Edits to a minibinder against an McjB C-terminal domain protein

The target is a Rhodanobacteraceae protein containing a microcin J25-processing protein McjB C-terminal domain; the sequence shown may be only one domain of it.

Target sequence: MDMLRLRDDLSFCLVDGHPIFLDIRKDRYFRLSGELERLFLGHIDNTAHSRQELAPLIERDILTWTLPRNCLQSVAVPTASCSALESTPAREAFHPGVAAEVLATVCWTQIQLKTRPLKAILDHLIDRRLRRATQAHDQKRKHVLSETSNFLNARKFVPIETCCLLDSLSIARFLARRHLHANIVFGVTGDPFSAHCWAQFDDAVLSDTIGHIRAYSVIRVI

The site combines strands, loops and helices, chiefly in target segments 22–36, 113–118, 161–165, 186–196 and 212–216. The binder is an 87-residue minibinder.

Starting design: MREELRREYREYLERYRRELSDEEWERVKEEIGFSILPRRDVKALAKRAGGLSRAEKIYLALLARSAYRNGDYGLASLALDVLRRSE

Modelled complex:
């Protein structure tokens, strides 16, 4: 019966001193009211609060005594310093087999995003990482950038509108079939609120430009 | 670029901001939660476009802006289509 902690599927970041939350189980970003926000900020600052004072946060399933489960644990990534999107050579050769694979991957991911809980999709991606990690890191980075380039060149010909979550998951799945494991990064801006996500390996952004993602505060890395 | 989308969501947001007191605006900000899967929200709101609350209309305008900034012009257009039908 230790201290209260944030629920596993919930993460937050501070934007201009105000917490913004991401709930992957419920597929939603949210904020707290002024009273609840004040209580939460006090709690993370280690201000002593009684169990009764924190009850509203417990009742809303924001804080819990339950021991952490190992599902969708947050990881960290280095600050992004380059982008595969910005460095993809225009003269990459077209590969019809890769194009067919990318089409299938994007279509399948689109279907799953319409029909399955996001948590289940992310859990499966994490599980694939655990079963397939074998290469040395330096070789992985170069290989990731090369395969991402193949994906991006083929993606141009897929007649499905781009979407940050769809494309991030699609790139991650494409790489996972090659035993390469990118992270999915979720970011937010403050007032006005905006949300974005991208795929990242080490310091390389795979699905967006550096200028764009630098506007966001990272709230969760999967 | 999609300048028409940008102009349209800006016009809605400017209008809604003028129509609300500062207190009303803060209440709307507290009510709005953004979906990670916003196309599901847009579909649900489209089914009852004639009965959207002020907060739901503001949500659609903000969603269109977020989608536009992220390059998802299809989502921005869908959100604005529903918003136009609600007006």
């Amino acid at each position: 019966m230790d201290m209260l902690r944030l629920r596993d599927d919930l993460s937050f970041c501070l934007v201009d001193g105000h917490p913004i939350f991401l709930d992957i189980r419920k597929d939603r970003y949210f904020r707290l009211s002024g009273e609840l926000e004040r209580l939460f900020l006090g709690h993370i600052d280690n201000t002593a609060h009684s169990r009764q004072e924190l009850a509203p946060l417990i009742e809303r399933d924001i804080l819990t005594w339950t021991l952490p489960r190992n599902c969708l644990q947050s990881v960290a990534v280095p600050t992004a310093s380059c982008s595969a999107l910005e460095s993809t050579p225009a003269r990459e050769a077209f590969h019809p087999g890769v194009a067919a694979e990318v089409l299938a991957t994007v279509c399948w991911t689109q279907i799953q995003l319409k029909t399955r809980p996001l948590k289940a999709i992310l859990d499966h991606l994490i599980d694939r990482r655990l079963r397939r990690a074998t290469q040395a890191h330096d070789q992985k980075r170069k290989h990731v950038l090369s395969e991402t380039s193949n994906f991006l060149n083929a993606r141009k010909f897929v007649p499905i509108e781009t979407c940050c979550l769809l494309d991030s998951l699609s790139i991650a799945r494409f790489l996972a079939r090659r035993h390469l494991h990118a992270n999915i990064v979720f970011g937010v801006t403050g007032d006005p609120f905006s949300a974005h996500c991208w795929a990242q390996f080490d310091d390389a952004v795979l699905s967006d430009t550096i200028g764009h993602i630098r506007a966001y505060s990272v709230i969760r890395v999967i | 670029m999609r300048e028409e989308l940008r102009r349209e969501y800006r016009e809605y947001l400017e209008r809604y901001r003028r129509e609300l007191s500062d207190e009303e605006w803060e209440r709307v900000k507290e009510e709005i939660g953004f979906s990670i899967l916003p196309r599901r929200d847009v579909k649900a709101l489209a089914k009852r476009a004639g009965g959207l609350s002020r907060a739901e209309k503001i949500y659609l305008a903000l969603l269109a802006r977020s989608a536009y900034r992220n390059g998802d012009y299809g989502l921005a257009s869908l959100a604005l289509d529903v918003l136009r039908r609600s007006e």

All structures and binding effects described here are computed, and none is measured. Each candidate edits the binder and is compared with the baseline, the best design up to that point.

Candidate 1. I32L is likely, relative to the baseline, to be neutral for binding. In binder helix 2, I32 has no steady target contact, and leucine only grazes target R28. Exchanging similar hydrophobic side chains at the margin of the interface appears to matter little, and the baseline is unchanged.

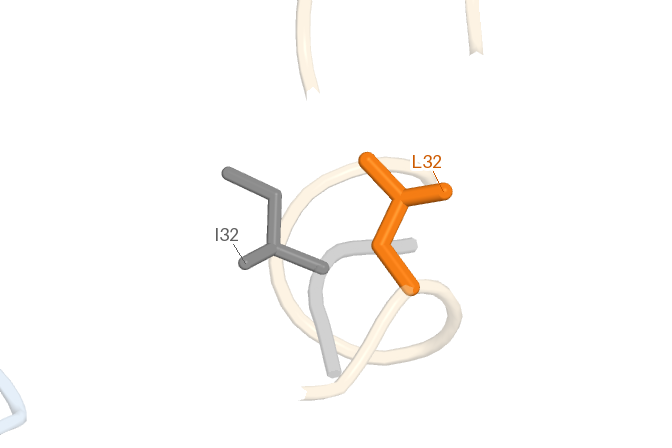
Close-up of I32L, with no target residue near enough to draw; in close-ups the old side chain is gray, the new one orange and target residues blue. In every panel, a dashed line is a polar contact in that particular model; a bond that most other predictions lack is treated as absent in the text.

Candidate 2. Incorporating F34Y+R40I+R69L is predicted to reduce affinity greatly. In the baseline, binder loop residue F34 pairs its backbone with target Y29 and packs against target Y29 and F193. Binder R40, in helix 3, hydrogen-bonds to the backbone of target L113 and R116, while binder R69, in helix 4, brushes target P192 and H212. The variant cannot be placed reliably on the target. A hydroxyl added to a packed ring and the loss of arginine's hydrogen bonds are plausible causes, but the edits cannot be separated. None is kept.

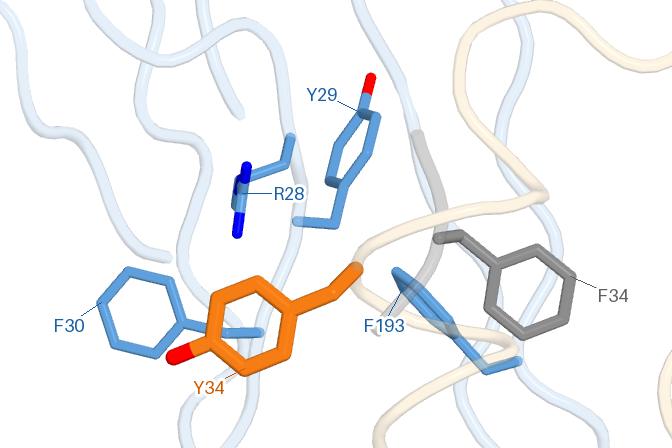
Close-up of F34Y with target R28, Y29, F30 and F193.

Candidate 3. Following L13M+I36P, predicted binding is much reduced. Binder L13, in helix 1, has no steady contact. Binder loop residue I36 packs against target L22, D27, Y29 and L118 and forms a backbone hydrogen bond with target D27. No dependable binding mode emerges for the variant. Proline lacks a backbone NH and restricts the loop, making I36P the likelier cause. Both edits are dropped.

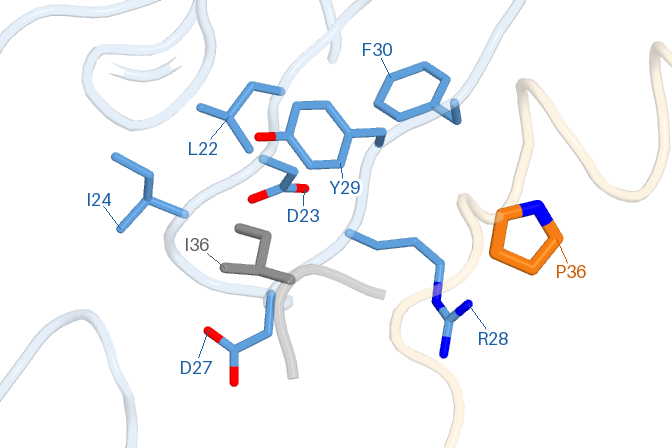
Close-up of I36P with target residues including L22, D27, R28 and Y29.

Candidate 4. For E31D+I32L+D72E, modelled binding goes up. Binder position 31, in helix 2, remains without steady contact, and binder L32 lightly touches target F30. In a binder loop, D72 lies near the like charge of target E161, whereas E72 packs against target C163 and hydrogen-bonds to the backbone of target C164. The extra methylene probably lets the carboxylate trade repulsion for a backbone partner, although D72E is not tested alone. Binder I36 also gains packing with target R28, and binder G74 a backbone hydrogen bond to target E161. All three edits enter the baseline.

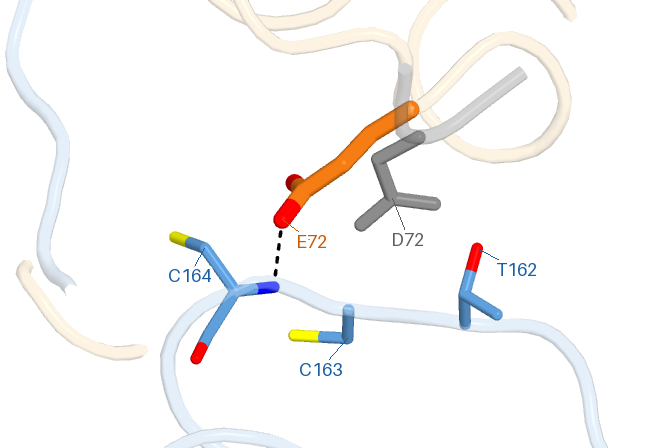
Close-up of D72E with target T162, C163 and C164.

Candidate 5. E30K+N70D+L75D is likely to be strongly detrimental to binding. Binder N70, in helix 4, hydrogen-bonds to target H212, Y216 and the A195 backbone, and packs against target H196 and H212. Binder E30 (helix 2) skims target residues 31–34, and binder L75 (helix 5) skims target E161. The variant's placement is uncertain. Aspartate at 70 lacks asparagine's side-chain donor, and at 75 it brings negative charge near target E161; either could contribute, as could the charge reversal at 30. The baseline stands.

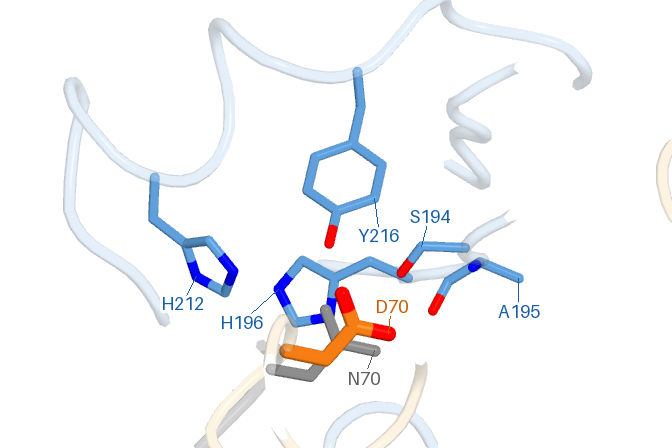
Close-up of N70D with target S194, A195, H196, H212 and Y216.

Candidate 6. Incorporating K43E+R65W is expected to boost affinity. Binder position 43, in helix 3, has no steady target contact before or after. Position 65, in binder helix 4, packs against target P192 as either residue. A flat indole may suit the proline ring better than flexible, charged arginine does, but a contribution from K43E cannot be excluded. Both edits are carried forward.

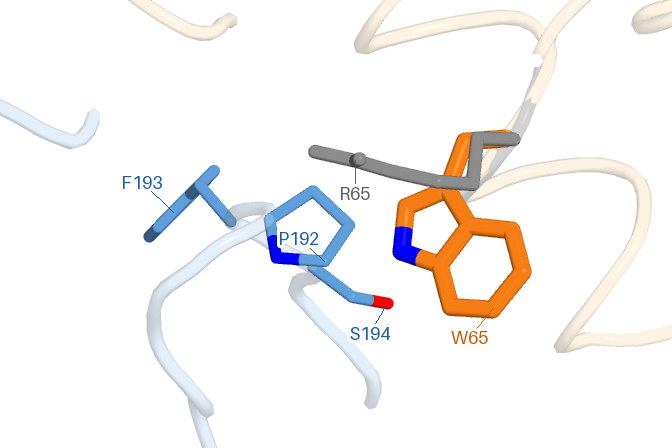
Close-up of R65W with target P192, F193 and S194.

Candidate 7. Following E72Q, computed binding is reduced. Binder Q72 only brushes target T162, C163 and C164, losing glutamate's packing and its hydrogen bond to the target backbone. Glutamine is about the same length, which suggests that the carboxylate matters as well as reach. E72 is retained.

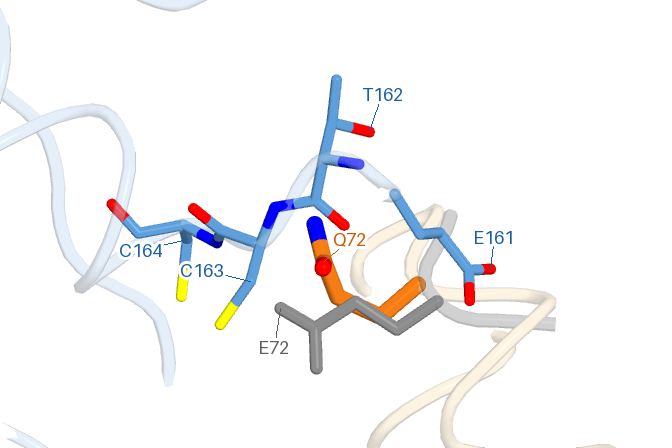
Close-up of E72Q with target E161, T162, C163 and C164.

Candidate 8. With E72Y, predicted binding goes down sharply. No reliable complex is obtained, so tyrosine's contacts are unknown. A bulky, neutral ring probably cannot reproduce the fit of binder E72 against target C163 and the C164 backbone. The edit is discarded.

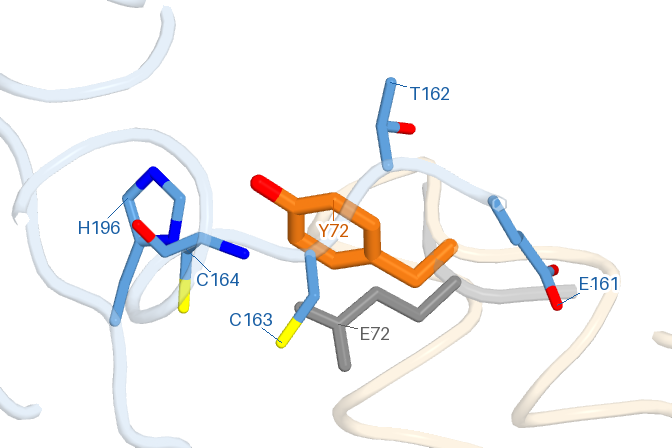
Close-up of E72Y with target E161, T162, C163, C164 and H196.

Candidate 9. E26M+E30M is likely to be neutral for binding. Both lie in binder helix 2. Position 26 has no steady contact either way, while position 30 shifts its packing from target S33 to target R31. Hydrogen bonds from binder S66 to the target A195 backbone and from binder N70 to target H196 disappear without evident cost. Neither glutamate seems essential here, and the baseline is unchanged.

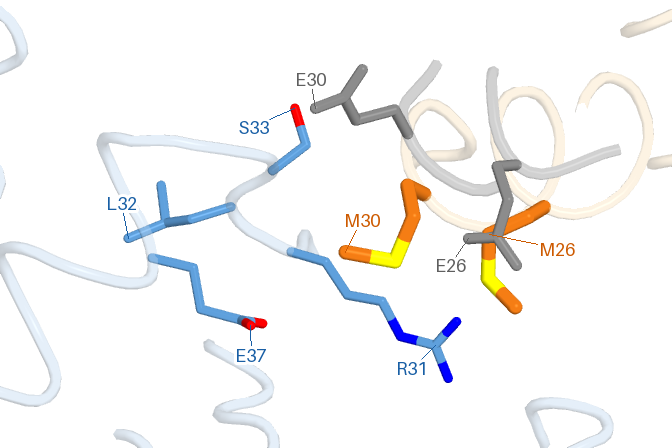
Close-up of E26M+E30M with target R31, L32, S33 and E37.

Candidate 10. Incorporating A55E+W65R+E72D is predicted to reduce affinity substantially. Binder position 55, in helix 4, stays out of steady contact, and the other edits restore starting residues. Binder R65 still packs against target P192, but binder D72 gives up target C163 and C164 and again sits near the negative charge of target E161. Binder S66 loses its hydrogen bond to target A195, and binder N70 those to target H196 and H212. The result is consistent with a preference for W65 and E72, without apportioning the loss. Nothing is kept.

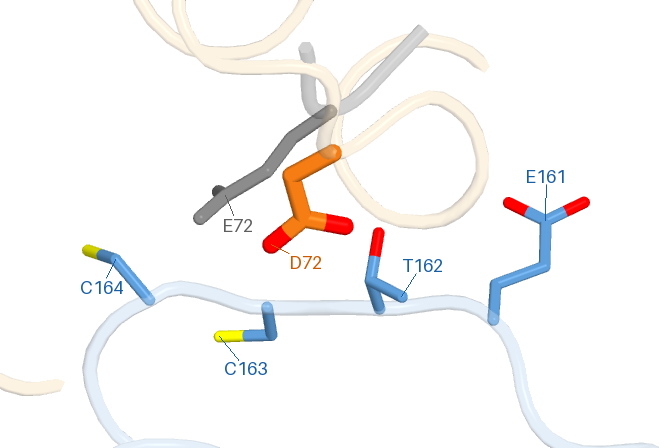
Close-up of E72D with target E161, T162, C163 and C164.

Candidate 11. Following S66T+E72V, modelled binding is much reduced. Binder S66, in helix 4, packs against target S194 and hydrogen-bonds to it and to the target A195 backbone. The variant has no trustworthy placement. Threonine's methyl may crowd this contact, while valine has neither the reach nor the carboxylate of binder E72. Since other replacements of E72 fare poorly alone, threonine's effect remains unclear. The baseline stands.

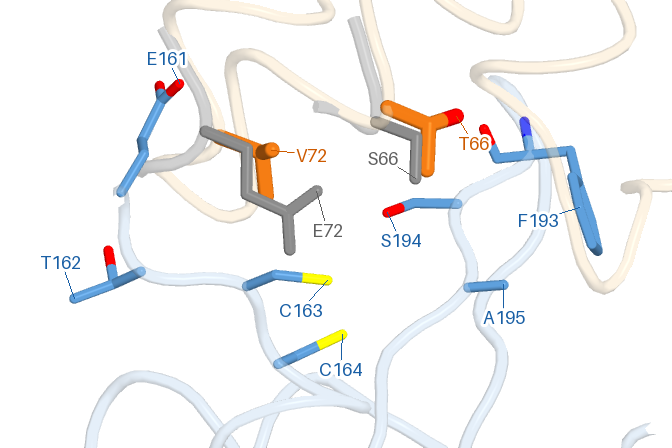
Close-up of S66T+E72V with target residues including C163, C164, S194 and A195.

Candidate 12. For F34V+S35M+Y73R, expected binding goes down. Binder V34 packs against target R28, giving up phenylalanine's backbone pairing with target Y29 and its packing with target Y29, F193 and A195. Binder position 35, previously in slight contact, now packs against target Y29 and F186 and hydrogen-bonds through its backbone to target D27. Binder position 73, in helix 5, loses a faint contact with target E161.

The loop appears to slip along the target strand: binder L32 now pairs with target Y29, and binder E30 with target R31, while binder I36 loses its pairing with target D27 and its packing with target Y29. Binder N70 also loses its hydrogen bond to target H212. The new contacts apparently do not compensate, and the edits are dropped.

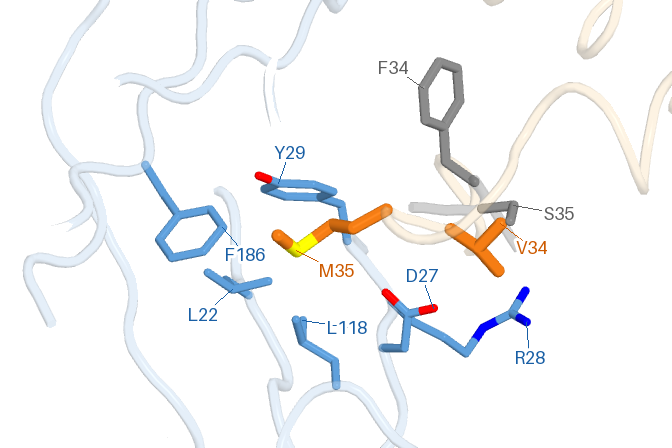
Close-up of F34V+S35M with target L22, D27, R28, Y29, L118 and F186.

Candidate 13. F34P+L75K is likely to be severely detrimental to binding. The variant cannot be positioned with confidence. Proline removes both the aromatic ring and the backbone NH of binder F34, plausibly disrupting its packing and its pairing with target Y29. Binder L75 only grazes target E161, and any benefit of a positive charge there cannot be judged. Neither edit is kept.

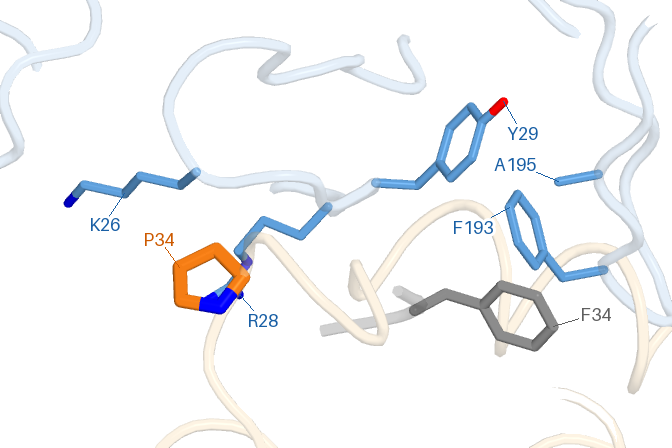
Close-up of F34P with target K26, R28, Y29, F193 and A195.

Candidate 14. Incorporating I58Y is predicted to boost affinity greatly. Position 58, in binder helix 4, has no steady target contact as either residue, so direct contacts do not explain the gain. Elsewhere, binder K29 pairs its backbone with target R31, binder Y59 hydrogen-bonds to target R28, and binder L62 packs against target F193. Tyrosine may alter the binder's internal packing so that these residues are better presented. I58Y joins the baseline.

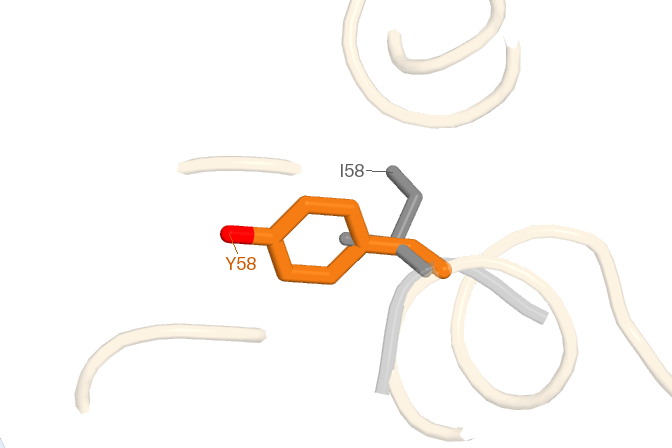
Close-up of I58Y, with no target residue near enough to draw.

Candidate 15. Following K29W+I36R+N70P, computed binding is much reduced. Binder W29, in helix 2, packs against target Y29, F30, R31 and F193 but loses the backbone pairing with target R31. Binder R36 forms a salt bridge with target D27 and packs against target D27, Y29, L118 and L165, but no longer packs against target L22 or pairs with the D27 backbone. Binder P70 loses all of asparagine's steady contacts.

Binder W25, R69 and G71 gain contacts with target R31, A195 and T162, respectively, while binder E30 loses its hydrogen bonds to target S33 and binder L37 its packing with target L165. Lost hydrogen bonds and a charge among nonpolar side chains probably outweigh the gains, though no edit is isolated. The baseline stands.

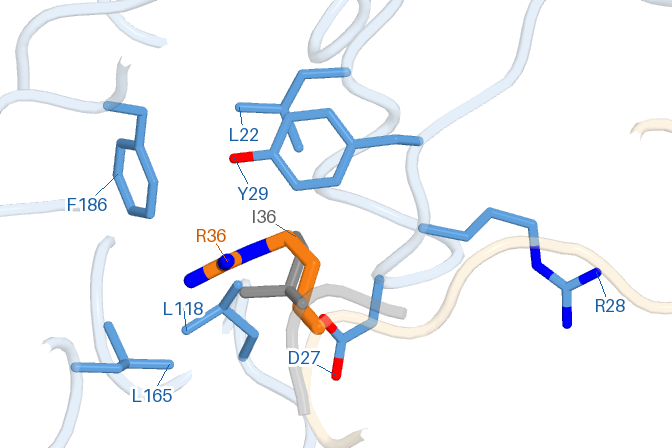
Close-up of I36R with target residues including L22, D27, Y29, L118 and L165.

The best design overall is candidate 14, which carries E31D+I32L+K43E+I58Y+R65W+D72E. Its modelled interface is confident, and its predicted binding is far better than that of the starting design.

Final design: MREELRREYREYLERYRRELSDEEWERVKEDLGFSILPRRDVEALAKRAGGLSRAEKYYLALLAWSAYRNGEYGLASLALDVLRRSE

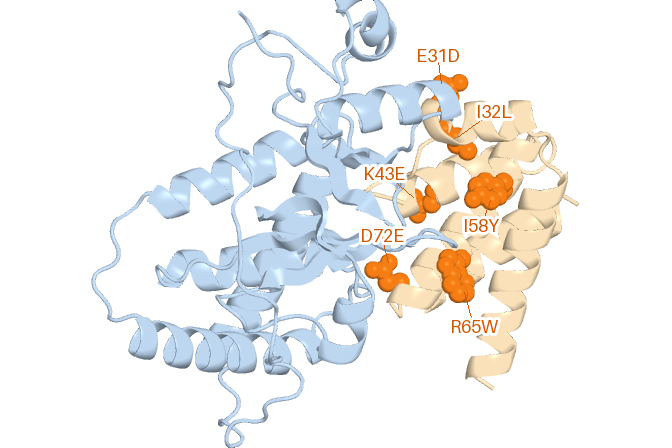
The final complex, with the target pale blue, the binder pale orange and side chains that differ from the start as orange spheres.

The predictions favor a binder that pairs its backbone with target D27, Y29 and R31, with phenylalanine at binder position 34 against target Y29 and F193 and isoleucine at 36 against target L22 and L118. In helix 4, they favor tryptophan at 65 on target P192, a small hydroxyl side chain at 66 beside target S194, and asparagine at 70 for hydrogen bonds to target A195, H196 and Y216. These preferences rest on contacts and combined edits. Single edits support glutamate at 72, reaching the target C164 backbone, and tyrosine at 58, which seems to act indirectly. The modelled interface also includes salt bridges from binder E30, R39 and D41 to target R60, E161 and R28, respectively.

The predictions argue against shorter, neutral or aromatic residues at binder position 72. With less certainty, they argue against proline at 34, 36 or 70, and against trading backbone pairing for additional side-chain contacts.